A binder for this site on a START domain-containing protein from Verrucomicrobiota faces a mixed surface. Greasy side chains lie beside charged and polar ones, and covering the former must be balanced against the cost of stripping water from the latter.

Target sequence: MQQRILHGLMSILLAGCPTAFAAEESISSDDYWKLSAQEKNVVIYSRPRPGSPLKEFKAVGPIDAPPGAVCAVIDDFQNYPKFMPYTTECRLIKRDGDSIVGYQRLSPKVCADRDYTLRVWKKSWPSADGLVFMSHWSPANELGPPEKKGVVRVKLCEGKWLLEPDGATKTRATYSIYTDSGGFIPSFIANRISLTGITKLFAAVRKQVKDPRYAVSMPGGPGGIGIPANRGNRLEADTTNEKSKKPE

Starting design, a 67-residue minibinder: PDNSPEGIAERARLKAIFRRILALSREMLRDDRADHARDPDASEDTFAEDREFDDQLGAYAPEIERD

Modelled complex:
Amino acid sequence: MQQRILHGLMSILLAGCPTAFAAEESISSDDYWKLSAQEKNVVIYSRPRPGSPLKEFKAVGPIDAPPGAVCAVIDDFQNYPKFMPYTTECRLIKRDGDSIVGYQRLSPKVCADRDYTLRVWKKSWPSADGLVFMSHWSPANELGPPEKKGVVRVKLCEGKWLLEPDGATKTRATYSIYTDSGGFIPSFIANRISLTGITKLFAAVRKQVKDPRYAVSMPGGPGGIGIPANRGNRLEADTTNEKSKKPE
Amino acid sequence: PDNSPEGIAERARLKAIFRRILALSREMLRDDRADHARDPDASEDTFAEDREFDDQLGAYAPEIERD
Repeated sequence: MQQRILHGLMSILLAGCPTAFAAEESISSDDYWKLSAQEKNVVIYSRPRPGSPLKEFKAVGPIDAPPGAVCAVIDDFQNYPKFMPYTTECRLIKRDGDSIVGYQRLSPKVCADRDYTLRVWKKSWPSADGLVFMSHWSPANELGPPEKKGVVRVKLCEGKWLLEPDGATKTRATYSIYTDSGGFIPSFIANRISLTGITKLFAAVRKQVKDPRYAVSMPGGPGGIGIPANRGNRLEADTTNEKSKKPE
Repeated sequence: PDNSPEGIAERARLKAIFRRILALSREMLRDDRADHARDPDASEDTFAEDREFDDQLGAYAPEIERD
């Protein structure tokens, strides 16, 4: 990755589906997180990574729907072009045991199109207030379509959604992302665009989750409306073992 | 600075790229402000980066935008 100042597309590129790199984020200290924005009831933090000019972002905000419904929205990859920011293509490549592989292309306004393929793992576990859902992702470009001229292939793209019950009808949603969207954009523009992208991501999920199709847990099936919000205890046990190291 | 024809052409290309990025970034921010004005829950602690963006733009954009 030659360009290290481009942070603006990383929240746009990861507008809601992919998972990654969970082990390093399980115990992050608040001492490392700097408040970067607060807008529309979303609080956005950033922190630098050692040895890199790239920043990691973490955003926390409420969503007025149960975690299972929010999870169903986030899993609705094939409809992303209809509701997710800047997304012009998003499709399921395959289901692969404990994970799925998805391709996404973004047309951000400020720079060239970006694309990537990600492997996505899902977990859920009980808490005192109901089920917690987590999706995390890492790059899997070798499983997707080849690079295209005029489209910047994103090679570093790791992140997570954590969806915690907030009573019976609401979710405390945490979105984190570490990515290098490539290309060349001044850092002050990239930082501002990242905050815009995360705000638009939360707005899109908050709006989409009101669609009646998500009012109950989605039925099983690929992509569209068919991804289960809870994959059952056997599958949950399998996905919790996926906290293995990821290549950088 | 490289004052060969190649260096001059590269600086002009980079300047054109930055001008386009700045123009498109302003469109995005205008859309954000419109969205913010329509949000009844918007806080006055809107994006902390807006002041830094405006300051950096004010320092460097005249060279880029006035070409």

All structures and outcomes here are computed predictions; none is measured. Every substitution is in the binder, and each variant is compared with its parent, the best design so far.

## Variant 1

Could proline in place of Phe53, with glutamine in place of Leu57, weaken the interaction?

Prediction: Yes, it likely does. In the parent's second helix, Phe53 rests against target Phe188, Ile189 and Arg192, while Leu57 grazes Phe188. The variant cannot be placed reliably, but proline removes the aromatic ring and may disrupt the helix.

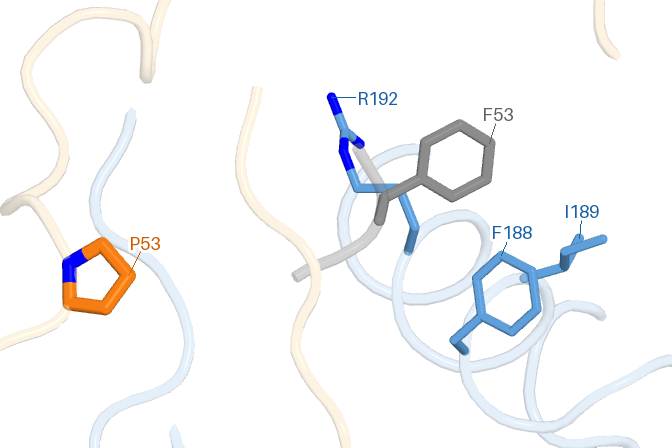
Proline in place of Phe53, overlaid on the parent's pose, with the old side chain gray, the new orange, and target Phe188, Ile189 and Arg192 blue. Only one of the repeated predictions is pictured each time, with dashes for its possible hydrogen bonds; the text goes by what most predictions agree on, which may be fewer bonds.

## Variant 2

Is binding lower or higher with alanine in place of Leu29 and leucine in place of Phe47?

Prediction: Lower. Leu29 normally meets target Arg192, and Phe47 lies against target Ala37, Glu39, Arg192 and Thr199. Both replacements are smaller and may leave gaps, though the new pose is uncertain.

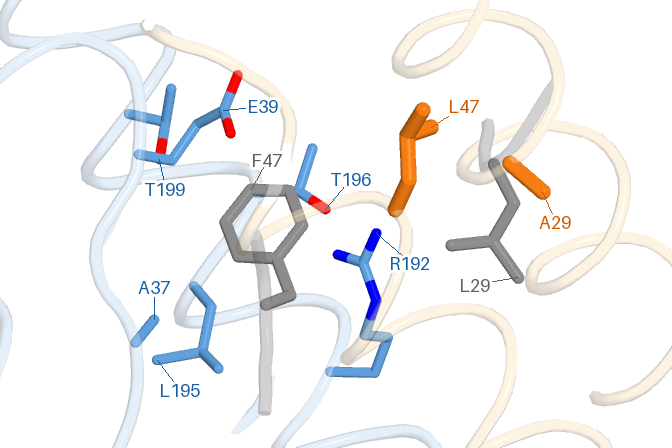
Alanine in place of Leu29 and leucine in place of Phe47, on the parent's pose near target Ala37, Glu39 and Arg192.

## Variant 3

How does lysine in place of His36, with phenylalanine in place of Gln56, look for binding?

Prediction: Poor; binding deteriorates. His36 hydrogen-bonds to target Glu39, and Gln56 leans on target Phe188. Lysine and phenylalanine seem chemically suited to those partners, yet no dependable pose emerges, so the contacts leave the loss unexplained.

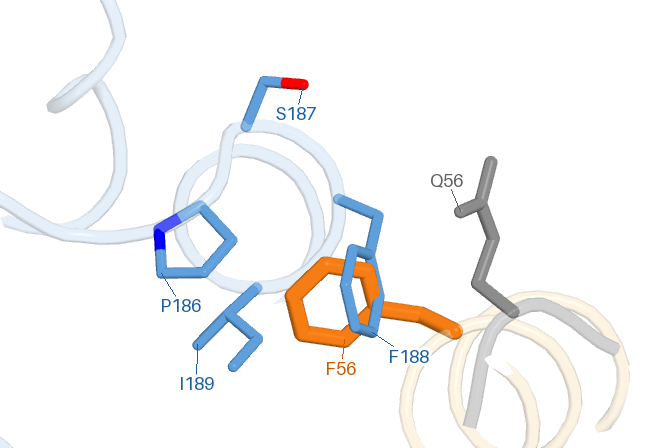
Phenylalanine in place of Gln56, on the parent's pose beside target Pro186, Phe188 and Ile189.

## Variant 4

With phenylalanine in place of Leu24 and asparagine in place of Ser25, how does affinity compare with the parent's?

Prediction: It falls short. On the first helix, Leu24 contacts target Val110, while Ser25 skims target Val110, Ile189 and Ile193. Larger residues may crowd this patch, although the variant's placement is unresolved.

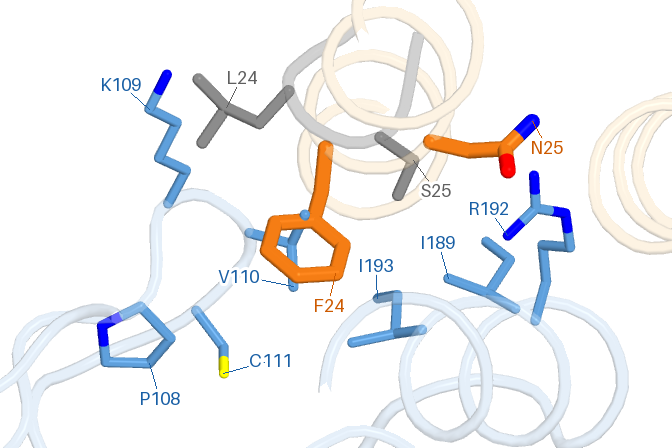
Phenylalanine in place of Leu24 and asparagine in place of Ser25, on the parent's pose near target Val110, Ile189 and Ile193.

## Variant 5

How would methionine in place of Asp32 and isoleucine in place of Gln56 change engagement with the target?

Prediction: They weaken it. Asp32 forms a salt bridge with target Arg192 and a hydrogen bond to target Thr196, which methionine cannot reproduce. Isoleucine may also disturb the contact with target Phe188; no trustworthy pose is available to check.

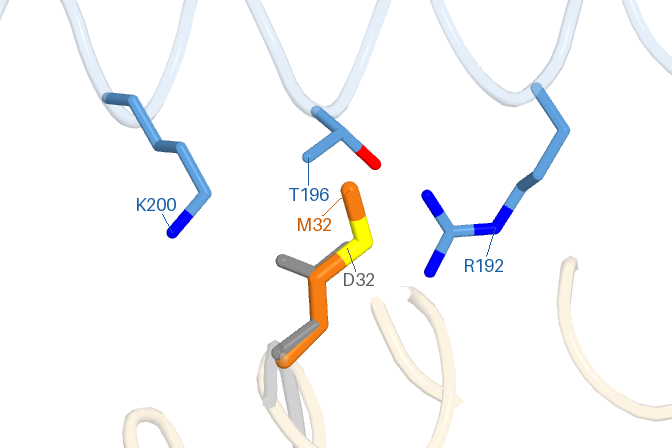
Methionine in place of Asp32, on the parent's pose near target Arg192, Thr196 and Lys200.

## Variant 6

Could valine in place of both Phe18 and Leu24 weaken the interaction?

Prediction: Yes, probably. Phe18 covers target Pro186, and Leu24 meets target Val110. The new arrangement is uncertain, but valine is shorter and, being branched near the backbone, less suited to helices.

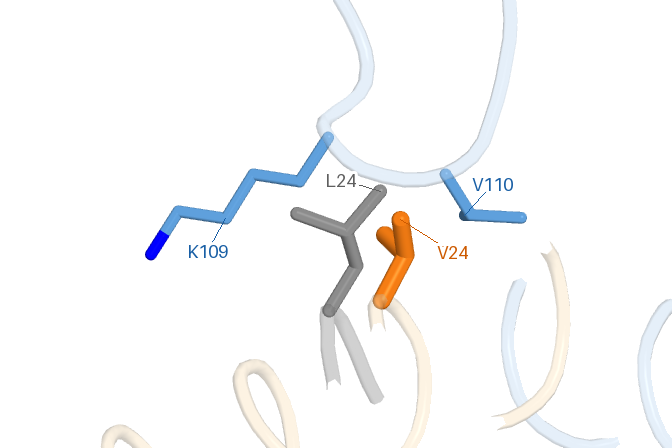
Valine in place of Leu24, beside target Lys109 and Val110.

## Variant 7

Is binding lower or higher with alanine in place of Leu24 and tyrosine in place of Leu57?

Prediction: Higher. Ala24 still contacts target Val110, and Tyr57, like leucine, only brushes target Phe188. The binder shifts, perhaps because alanine lets it settle differently, but neither substitution is tested alone. Both carry forward into the new parent.

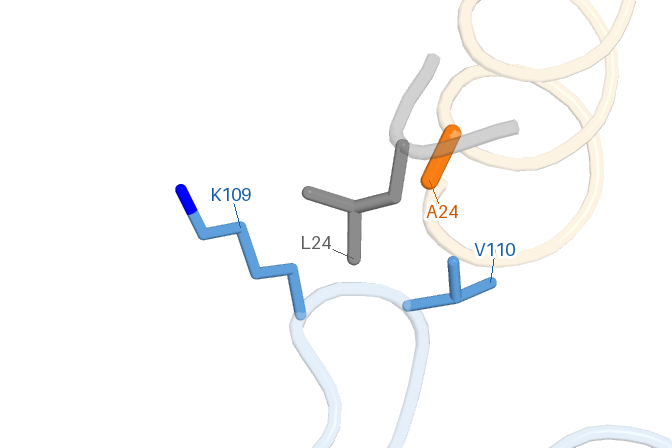
Alanine in place of Leu24, beside target Lys109 and Val110.

## Variant 8

How does lysine in place of Leu22, with asparagine in place of Glu49, look for binding?

Prediction: Very poor; binding deteriorates sharply. In the shifted parent, Leu22 touches target Ile189, while Glu49 hydrogen-bonds to target Ser36 and Ser46 and pairs with target Lys55. The variant lacks a reliable pose; adding charge beside a hydrophobic residue and losing a salt bridge could both hurt.

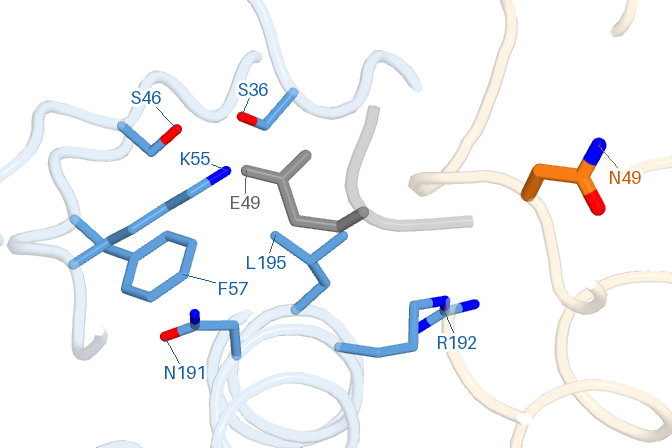
Asparagine in place of Glu49, on the parent's pose near target Ser36, Ser46 and Lys55.

## Variant 9

With glutamate in place of Ala48 and valine in place of Phe53, how does affinity compare with the parent's?

Prediction: It falls far short. Ala48 hardly reaches target Lys55, whereas Phe53 spans target Phe188, Ile189 and Arg192. Valine is probably too small for that role, though the pose is unresolved and glutamate may contribute.

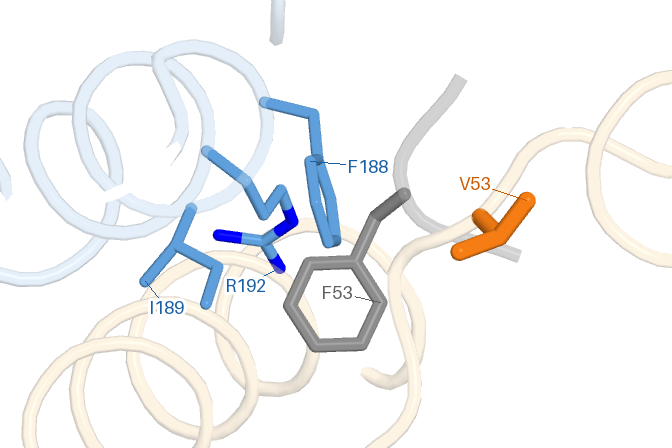
Valine in place of Phe53, on the parent's pose against target Phe188, Ile189 and Arg192.

## Variant 10

How would alanine in place of Leu29 and glutamate in place of Gln56 change engagement?

Prediction: They weaken it greatly. Leu29 lies along target Arg192, and Gln56 against target Phe188. Lost packing and a negative charge beside an aromatic ring are plausible causes, but the variant cannot be positioned with confidence.

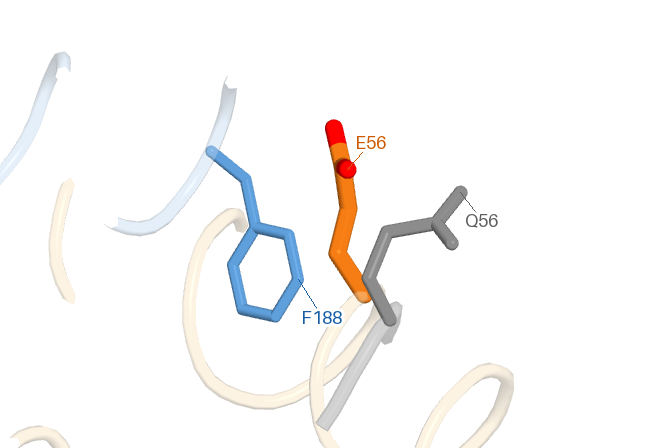
Glutamate in place of Gln56, beside target Phe188.

## Variant 11

Could valine in place of Phe47, with tryptophan in place of Glu49, weaken the interaction?

Prediction: Yes, likely by a wide margin. Phe47 covers target strand residues Leu35, Ser36 and Ala37, whereas valine makes no lasting contact. Trp49 packs broadly and hydrogen-bonds to the backbone of target Ser36, but gives up the salt bridge with target Lys55. Its bulk apparently cannot offset these losses.

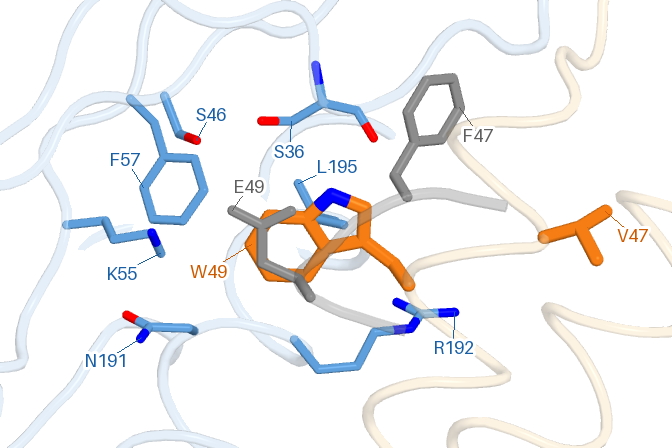
Valine in place of Phe47 and tryptophan in place of Glu49, with target Ser36, Lys55 and Phe57.

## Variant 12

Is binding lower or higher with tyrosine in place of Ser25 and isoleucine in place of Phe53?

Prediction: Lower. Where serine made only glancing contacts, Tyr25 presses on target Ile189 and Arg192. However, Ile53 keeps only Arg192 of phenylalanine's partners, the pose shifts, and binder Leu22 leaves Ile189. Poorer coverage of the hydrophobic patch may outweigh the gain.

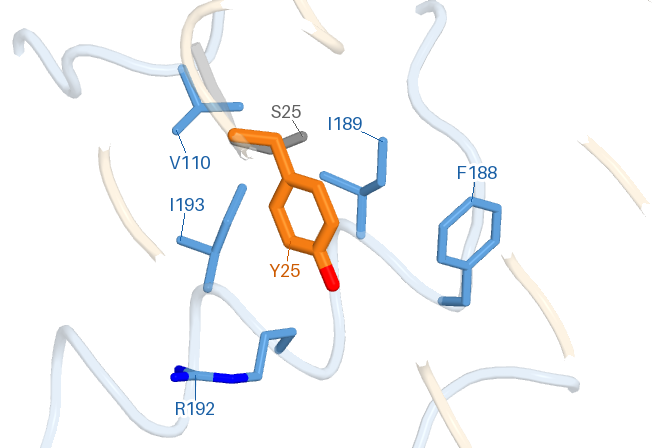
Tyrosine in place of Ser25, near target Val110, Ile189 and Arg192.

## Variant 13

How does histidine in place of Arg13, with serine in place of Asp50, look for binding?

Prediction: Very poor; binding drops steeply. Arg13 has no stable target partner, while Asp50 forms a salt bridge with target Arg192. Losing that pair is the likelier cause, although the substitutions come together and yield no dependable pose.

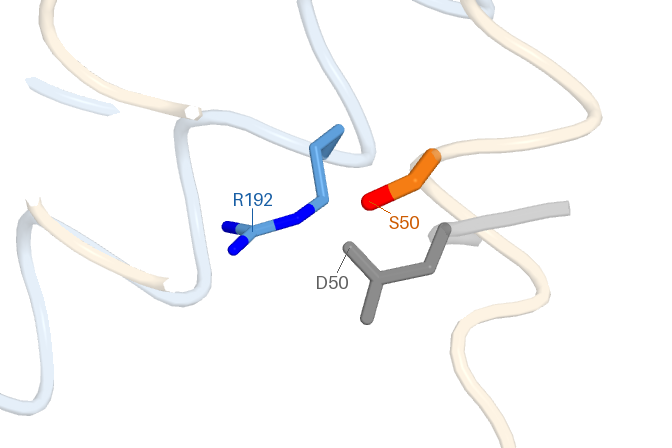
Serine in place of Asp50, on the parent's pose beside target Arg192.

## Variant 14

With glutamate in place of Asp45 and leucine in place of Tyr57, how does affinity compare with the parent's?

Prediction: It far outperforms the parent. Glu45 reaches target Leu35, where aspartate had no steady partner. Leu57 nestles against target Phe188 and Ile189, whereas tyrosine only grazed Phe188. The binder repositions, its Asp41 gaining a hydrogen bond to target Gln38 while its Leu22 and Leu29 lose contacts. Leu57 made little contact in the starting design, so its fit probably depends on the new pose. Both substitutions carry forward.

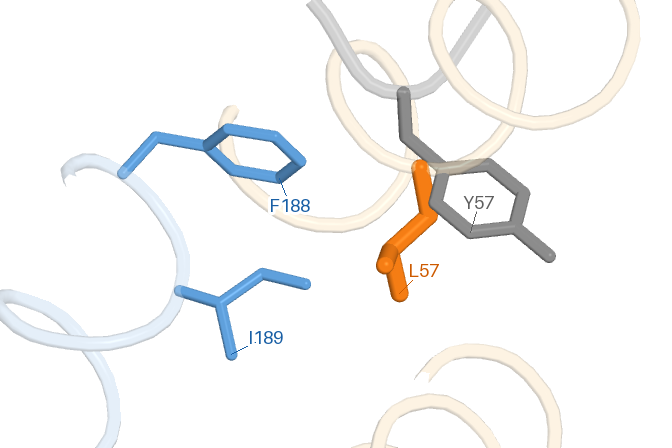
Leucine in place of Tyr57, beside target Phe188 and Ile189.

## Variant 15

How would tyrosine in place of Asp41 and methionine in place of Asp67 change engagement?

Prediction: They strengthen it. In the binder's loop, Asp41 hydrogen-bonds to target Gln38 and the backbone of target Asn41; tyrosine instead lies across target Glu39, Lys40 and Asn41. Binder position 67 makes no persistent contact either way, so the ring's packing is the likelier, though unproven, explanation. Both carry forward.

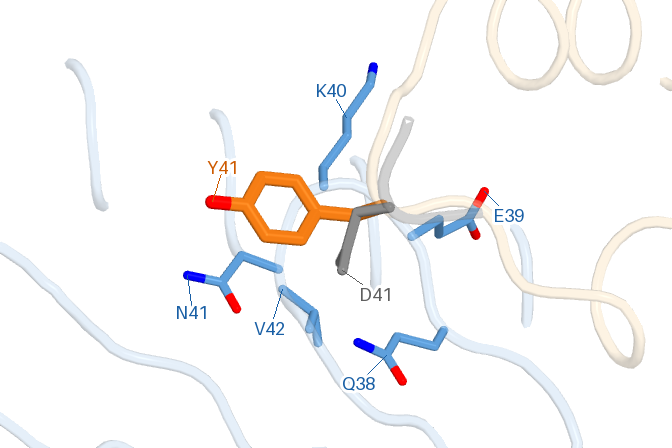
Tyrosine in place of binder Asp41, near target Gln38, Glu39, Lys40 and Asn41.

## Variant 16

Could phenylalanine in place of His36, with methionine in place of Glu45, weaken the interaction?

Prediction: Yes, probably severely. Phe36 loses histidine's hydrogen bond to target Glu39 and meets target Thr199 and Lys200. Met45 leaves target Leu35 for Ala37, Gln38, Glu39 and Thr199. The shifted binder gains salt bridges elsewhere, but its Asp39 parts from target Glu39 and Lys40, suggesting that the new contacts cannot replace the old fit.

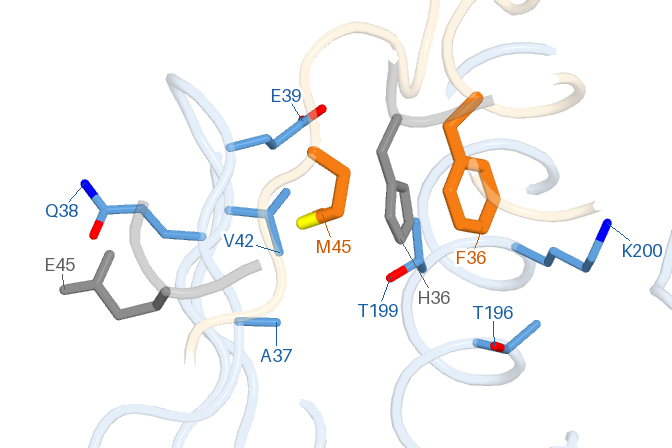
Phenylalanine in place of His36 and methionine in place of Glu45, with the parent overlaid on the new pose near target Glu39, Thr199 and Lys200.

## What this target wants

The best design is variant 15, predicted to bind far better than the start. It carries Ala24, Tyr41, Glu45 and Met67, with Leu57 restored.

Final sequence: PDNSPEGIAERARLKAIFRRILAASREMLRDDRADHARDPYASEETFAEDREFDDQLGAYAPEIERM

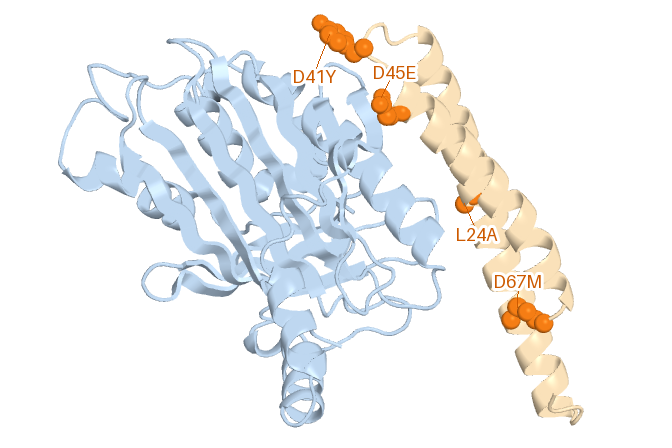
The final complex, with the target pale blue, the binder pale orange, and side chains that differ from the start as orange spheres.

The predictions favor hydrophobic cover for target Phe188 and Ile189, supplied by binder Phe53, Leu57 and Tyr60, with neutral Gln56 alongside. Target Val110 is met by the binder's small Ala24 and by Met28. Acidic side chains at binder positions 32 and 50 pair with target Arg192. Along the target's strand and loop, from Leu35 to Asn41, the favored binder offers a hydrogen-bonding His36, an aromatic Tyr41 and the reach of Glu45.

Because substitutions come in pairs, lessons about single positions remain inferences. The predictions argue against shrinking binder Phe53, neutralizing Asp32, Glu49 or Asp50, replacing His36 or Gln56, and enlarging Ser25. Variants that trim Leu29 or Phe47 also fare worse, although neither residue is a steady contact in the final pose.